The target is a LytTR family transcriptional regulator from Spirosoma, possibly a single domain of the protein.

Target sequence: MVFCLKHEPDLSNQLLNWPPLRVYSAISGHQWLTTADLVYLAGEHNYSWLHWADGSRILIPYTLKRMQTQLPPTSFIRLHRSFVVNRKFVERVETHPTANHQLYLCTGTSLPISRKRWSIVRGQLKLVKVGIGTDR

The binder is a nanobody, numbered sequentially along its chain rather than by an antibody scheme.

Starting sequence: QVQLQESGGGLVQPGGSLRLSCTASESIDSLDLIGWYRQISGKERELVARINIKDGSIDYSDSVKGRFTITRDNTKNTVYLQMNSLKRGDTAVYYCNAIRFLGLGSSEIWGQGTQVTVSS

Here is the predicted structure of the unmutated complex.
């Protein structure tokens, strides 16, 4: 089954007030990245990868749980023990009968939703089921 | 800028062993993390093994724990990945990776990668 976000007013305004994160890249040097363009977080043991819309990422020495507590809870949704997503970038979810569901981002990346979190995630993202085909 | 150079990849049969080497252009004591990631065809890069230079702790992915061992030799600025009991699922490009933390952010350094192929 396919689920999409219910059409809502622009949610990007909720992220504009977060302070920019200062990061270093060997290619571009020091730069400021905003949390508005933060797409998803991936946990890796006691560290977190932060992924931005421009494809850049940084590793920080904070657990995913710790990072989640510092982000707006209405915008950043826990999908899986290893993933938190910014709802702004969610395109659709495709359910699976026996495995984790797959959340697809408008950036082209997909992330798993753990089956035990599905009910909560569906509610938090306000997902609606999309109709299948027509009588054509 | 620290540079990383891998070696030791190749073709091996299931159950076989390989040792990968990664040599840094500077002392690895200047880094915060150094280790190995791999990219299985069609998948994202994933952590294999990593040493925290400051406290000596080691992380292994669950898929390699008990089969792979990461070690370092500071006199050669080199880290090694000993890969035992290799399986077809271990076929990937293996990348050396180093991290230096910068307050809230980090800098990430990659090697060029070395191919490991496990086939019968």
């Amino acid at each position: 089954m396919v689920f999409c976000l219910k059409h809502e007013p622009d949610l990007s305004n909720q992220l504009l007030n977060w302070p920019p994160l200062r990061v270093y890249s060997a290619i571009s040097g020091h730069q400021w990245l905003t949390t508005a363009d933060l797409v998803y977080l991936a946990g890796e043991h006691n560290y977190s990868w932060l992924h931005w819309a421009d494809g850049s990422r940084i590793l920080i020495p904070y657990t995913l749980k710790r990072m989640q507590t510092q982000l707006p809870p209405t915008s950043f949704i826990r999908l899986h023990r290893s993933f938190v997503v910014n709802r702004k970038f969610v395109e659709r979810v495709e359910t699976h009968p026996t495995a984790n569901h797959q959340l697809y981002l408008c950036t082209g990346t997909s992330l798993p939703i753990s089956r035990k979190r599905w009910s909560i995630v569906r509610g938090q993202l306000k997902l609606v089921k999309v109709g299948i085909g027509t009588d054509r | 800028q620290v540079q990383l150079q891998e070696s030791g990849g190749g073709l091996v049969q299931p159950g076989g062993s390989l040792r990968l080497s990664c040599t840094a252009s500077e002392s690895i004591d200047s880094l915060d993390l150094i280790g190995w990631y791999r990219q299985i065809s069609g998948k994202e890069r994933e952590l294999v093994a990593r040493i925290n230079i400051k406290d000596g702790s080691i992380d292994y992915s669950d898929s390699v724990k008990g089969r792979f061992t990461i070690t370092r030799d500071n006199t050669k600025n080199t880290v090694y990945l000993q890969m035992n009991s290799l399986k077809r699922g271990d076929t990937a490009v293996y990348y050396c990776n180093a991290i230096r933390f910068l307050g809230l952010g980090s800098s990430e350094i990659w090697g060029q990668g070395t191919q490991v192929t496990v086939s019968s």

The site spans target strands carrying Y24, S25, E44, Y47, W49 and R57 to I60, with loops around A26, H45 and P61. All structures and binding effects described here are computed, not measured. Each mutant is compared with the parent sequence, the best design up to that point.

## F101L in CDR3

F101L is a better predicted binder. The phenylalanine lies against target Y47, I60 and P61, whereas leucine rests on target L59, and binder I99 gains contact with target W49. The smaller side chain may let the loop settle more closely onto these hydrophobic residues. The mutant becomes the parent sequence.

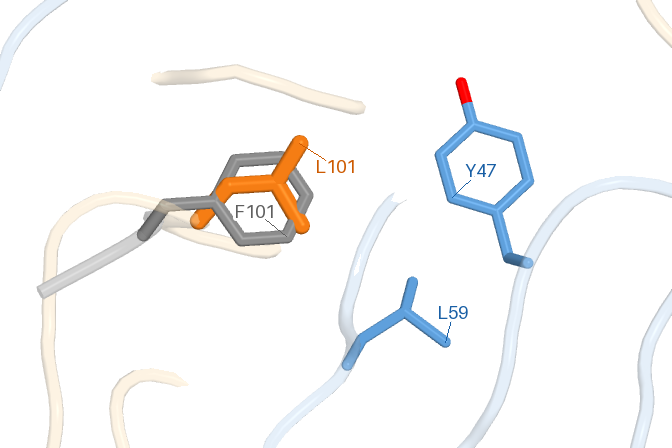
F101L near target Y47 and L59, with the old binder laid onto the new pose; close-ups show the old side chain gray, the new one orange and target residues blue. Only one of the repeated predictions is pictured each time, with dashes for its possible hydrogen bonds; a bond that most other predictions lack is treated as absent in the text.

## R50H in CDR2

Predicted affinity is far lower with R50H. The arginine forms a salt bridge with target E44 and lies against target Y47, while the mutant cannot be placed reliably. Histidine, shorter and mostly uncharged, probably cannot replace that ion pair.

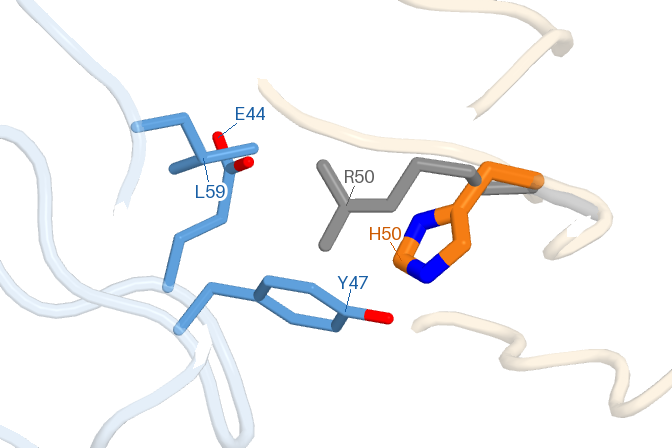
R50H laid onto the earlier pose, with target E44, Y47 and L59.

## L102I in CDR3

L102I brings a large predicted loss. Leucine only grazes target S25 and Q31, and isoleucine sits against target Y24, so the contacts offer no clear explanation.

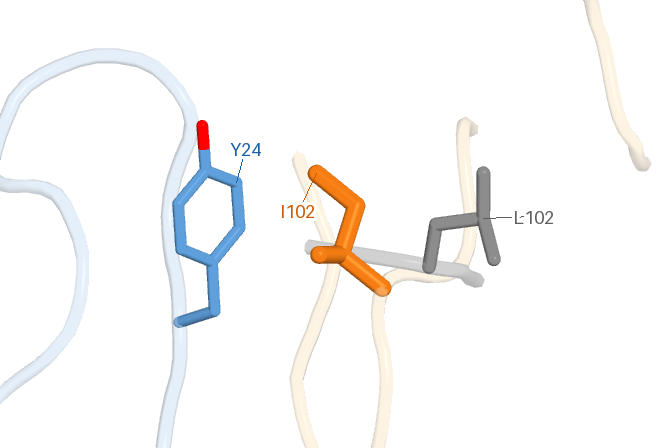
L102I beside target Y24, with the old binder laid onto the new pose.

## L101I in CDR3

L101I is a much poorer predicted binder. Leucine's contact with target L59 gives way to an uncertain binding mode. The two side chains are equal in size, so shape is the likely cause: isoleucine branches at the beta carbon, next to the backbone.

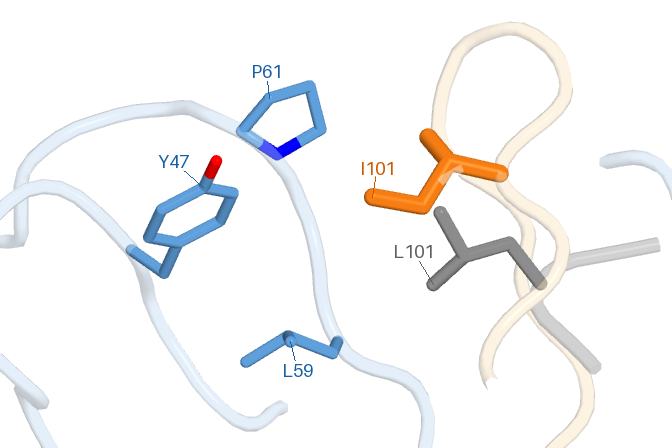
L101I with target Y47, L59 and P61.

## D32P in CDR1

D32P is computed to be strongly unfavorable. The aspartate has no persistent target contact, yet the mutant finds no dependable placement. Proline restricts the backbone and lacks an amide hydrogen, which may distort CDR1.

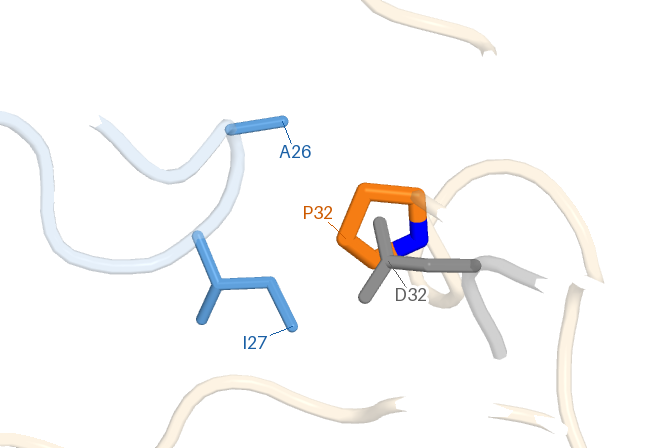
D32P with target A26 and I27.

## L33D in CDR1

L33D leaves predicted affinity about the same. Aspartate keeps leucine's contact with target Y47 and adds a hydrogen bond to it. The pose shifts: binder D32 hydrogen-bonds to the target A26 backbone, R50 reaches target L59, and K54 meets target Y24. The cost of stripping water from a carboxylate may cancel these additions. The parent sequence is kept.

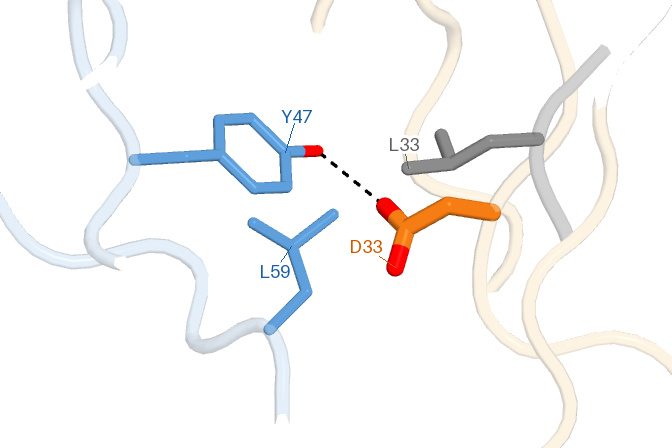
L33D with target Y47 and L59.

## E108D in CDR3

A large predicted loss follows E108D. Glutamate lies against target W49 and R57 and forms a salt bridge with the latter, but the mutant's position on the target is unresolved. Since the charge is unchanged, the extra methylene probably supplies necessary reach.

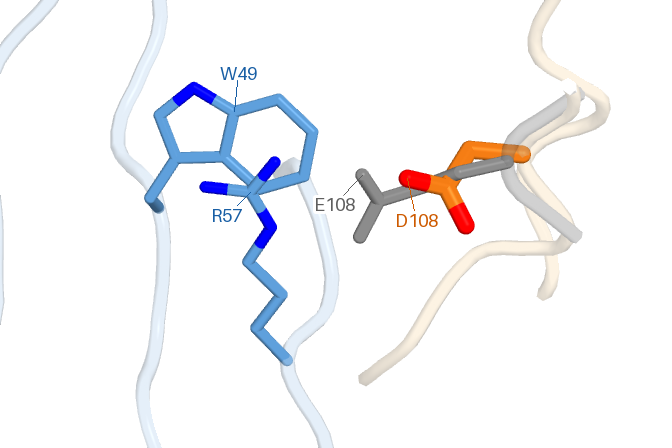
E108D laid onto the earlier pose, with target W49 and R57.

## L102V in CDR3

L102V is computed to be highly unfavorable. Leucine's faint contacts with target S25 and Q31 disappear, and valine makes no lasting ones. So little is lost that the cause may lie within the loop, which could be intolerant of the beta branch shared by valine and isoleucine.

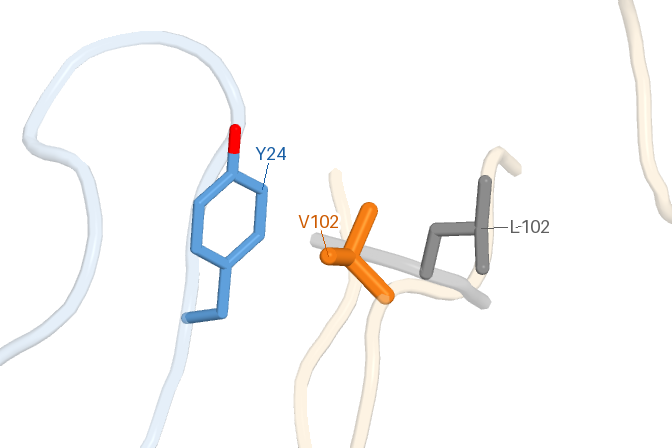
L102V near target Y24, with the old binder laid onto the new pose.

## D32M in CDR1

D32M is a poorer predicted binder. Where aspartate has no regular partner, methionine brushes target L59. The pose moves, bringing binder L101 against target S25 and letting the G103 backbone hydrogen-bond to target Q31, while I99 leaves target W49. That hydrophobic contact may be worth more than its replacements.

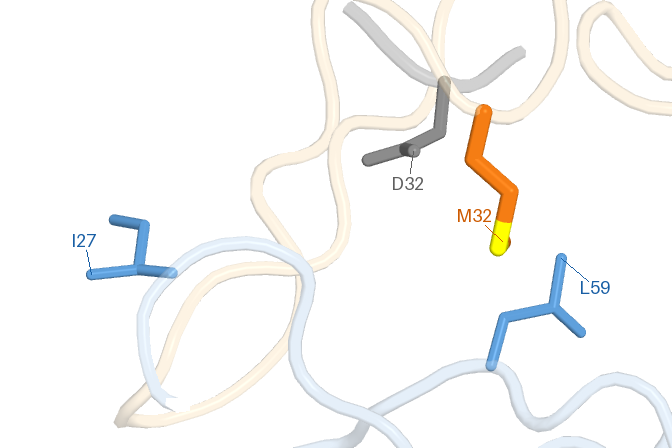
D32M with target I27 and L59.

## L104V in CDR3

L104V gives a predicted gain. Leucine skims target Q31 and I58, and valine has no consistent target contact. Elsewhere, binder D32 meets target I27 and the L101 backbone hydrogen-bonds to target S28. The benefit therefore seems indirect, perhaps from a better seated loop. The parent sequence is now F101L/L104V.

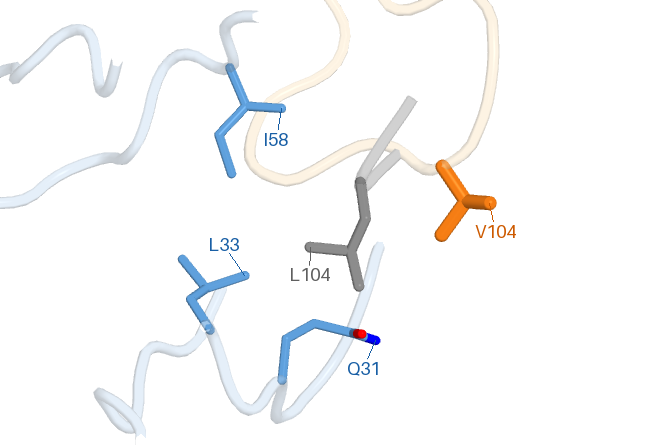
L104V with target Q31, L33 and I58.

## R100V in CDR3

R100V is computed to be roughly neutral. Both side chains make only glancing contact with target I27 and S28, and binder L101 picks up target S25. The positive charge appears to contribute little here, and the change is not carried forward.

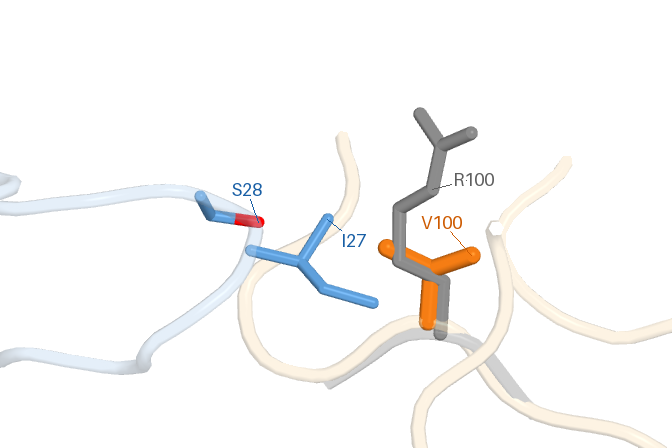
R100V with target I27 and S28.

## L33Y in CDR1

Predicted affinity is higher with L33Y. Leucine contacts target Y47 alone, whereas tyrosine also covers target L59 and hydrogen-bonds to its backbone. As the pose adjusts, binder D32 moves from target I27 to S25 and A26, hydrogen-bonding to the A26 backbone. Binder K54 also leaves target I27, and the L101 backbone loses its bond to target S28.

The broad ring plausibly fills the space beside target Y47 and L59 better than leucine does. L33Y joins the parent sequence.

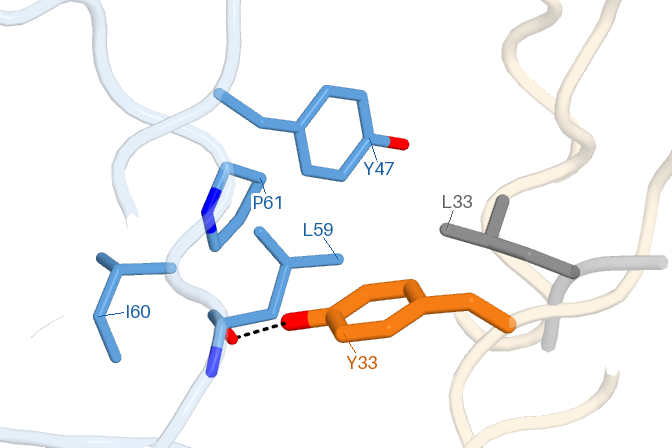
L33Y with target Y47, L59, I60 and P61.

## Y33F in CDR1

Y33F makes little difference to predicted binding. Phenylalanine gives up the hydrogen bond to the target L59 backbone, but keeps contact with target Y47 and L59 and adds P61. This suggests that the ring matters more than the hydroxyl. Tyrosine stays.

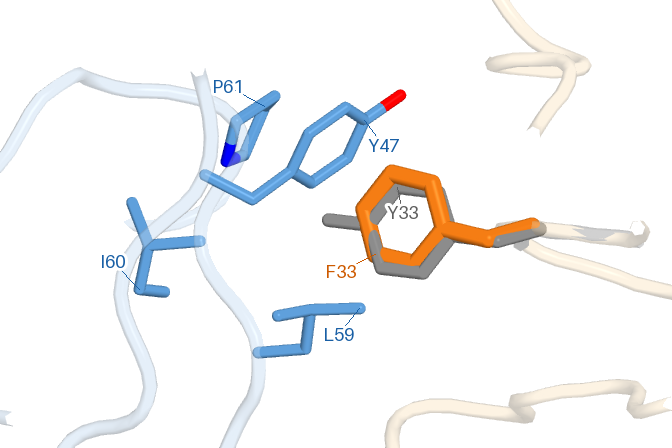
Y33F with target Y47, L59, I60 and P61.

## Y33R in CDR1

Y33R is a far poorer predicted binder. Tyrosine's fit against target Y47 and L59 is replaced by no well-defined complex. Charge alone is an unlikely explanation, since aspartate matches leucine here. A long, positive side chain may be hard to accommodate on this largely hydrophobic patch, which binder R50 already touches.

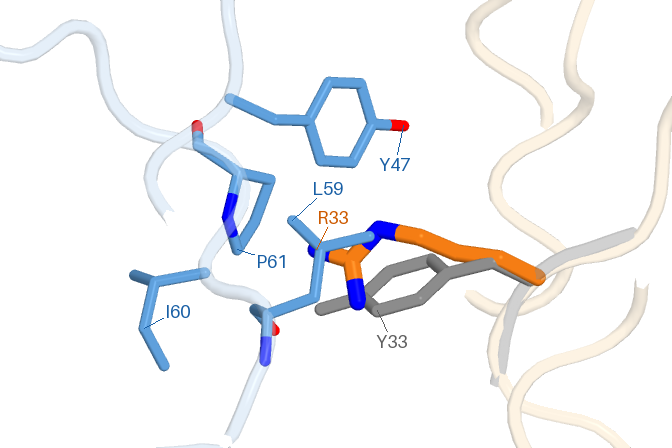
Y33R laid onto the earlier pose, with target Y47, L59, I60 and P61.

## S106G in CDR3

Predicted affinity falls sharply with S106G. Serine hydrogen-bonds to the target R57 backbone through both its main chain and its side chain. Glycine holds no stable contact, although binder S30 gains one with target I27. Removing the hydroxyl and loosening the backbone probably release CDR3 from the target strand.

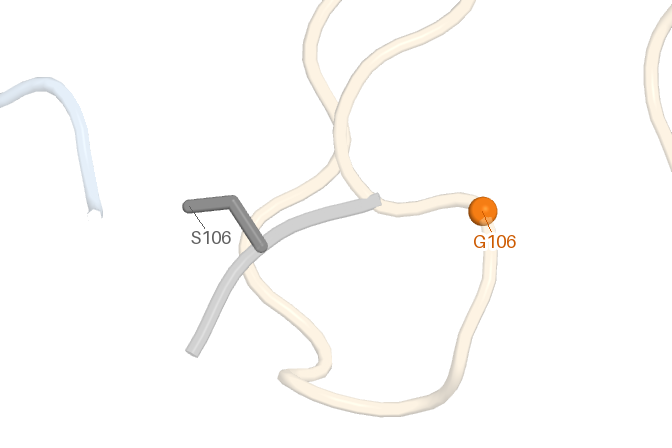
S106G, with the old binder laid onto the new pose and no target residue close enough to draw.

## D59I in CDR2

D59I brings no clear predicted gain or loss. Aspartate touches target N46 and Y47 and hydrogen-bonds to the side chain and backbone of N46. Isoleucine retains only the Y47 contact, so nonpolar burial may compensate for the missing bonds. The parent sequence keeps aspartate.

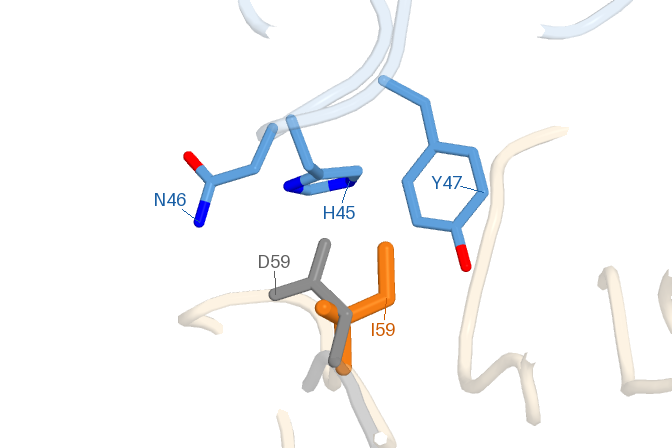
D59I with target H45, N46 and Y47.

## S30G in CDR1

With S30G, predicted affinity is essentially unchanged. Serine lightly touches target A26 and I27, and glycine only A26, consistent with a peripheral position. The change is not adopted.

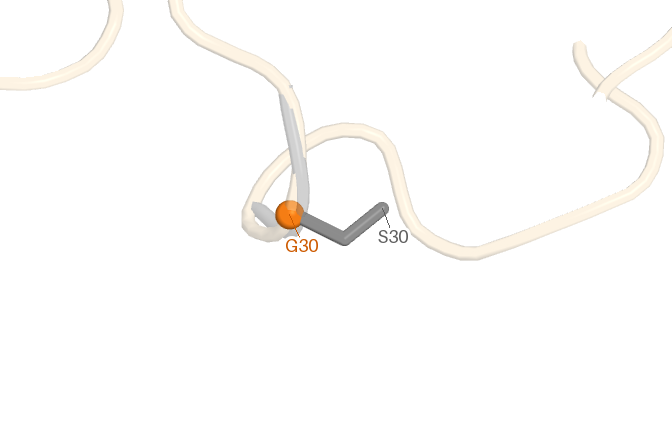
S30G, with no target residue close enough to draw.

## The final design and its target

The best design is L33Y/F101L/L104V, a far better predicted binder than the starting sequence, with a confidently modelled interface.

Final sequence: QVQLQESGGGLVQPGGSLRLSCTASESIDSLDYIGWYRQISGKERELVARINIKDGSIDYSDSVKGRFTITRDNTKNTVYLQMNSLKRGDTAVYYCNAIRLLGVGSSEIWGQGTQVTVSS

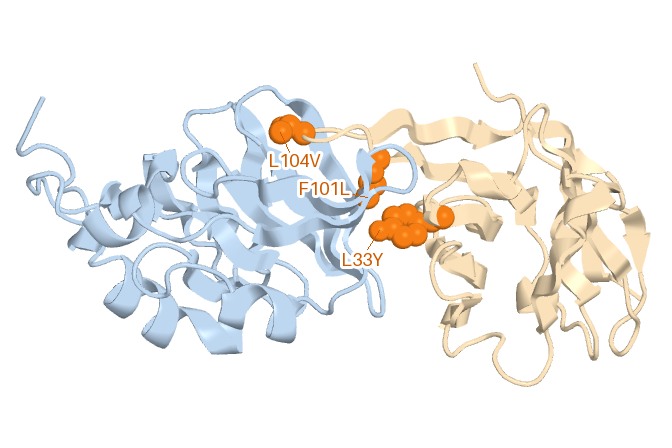
The final complex, with the target pale blue, the binder pale orange and side chains that differ from the start as orange spheres.

The predictions favor hydrophobic coverage of the target surface around Y47, W49 and L59. An aromatic ring at binder position 33, either tyrosine or phenylalanine, covers target Y47 and L59, and binder I99 spans target W49 and L59. Leucine is preferred at binder position 101, where it finally rests against target S25 and I58.

Around this surface, the models favor polar anchors with the right reach: binder R50 for target E44, binder E108 for target R57, and binder S106 along the R57 backbone. Framework Y37 also hydrogen-bonds to target E44, though its contribution is untested. Binder positions 32 and 102 do best with their original aspartate and leucine, position 104 prefers valine to leucine, and positions 30, 59 and 100 tolerate the changes tried.

In the binder, the predictions argue against shortening R50, S106 or E108, placing beta-branched residues at 101 or 102, introducing proline or methionine at 32, and putting arginine at 33.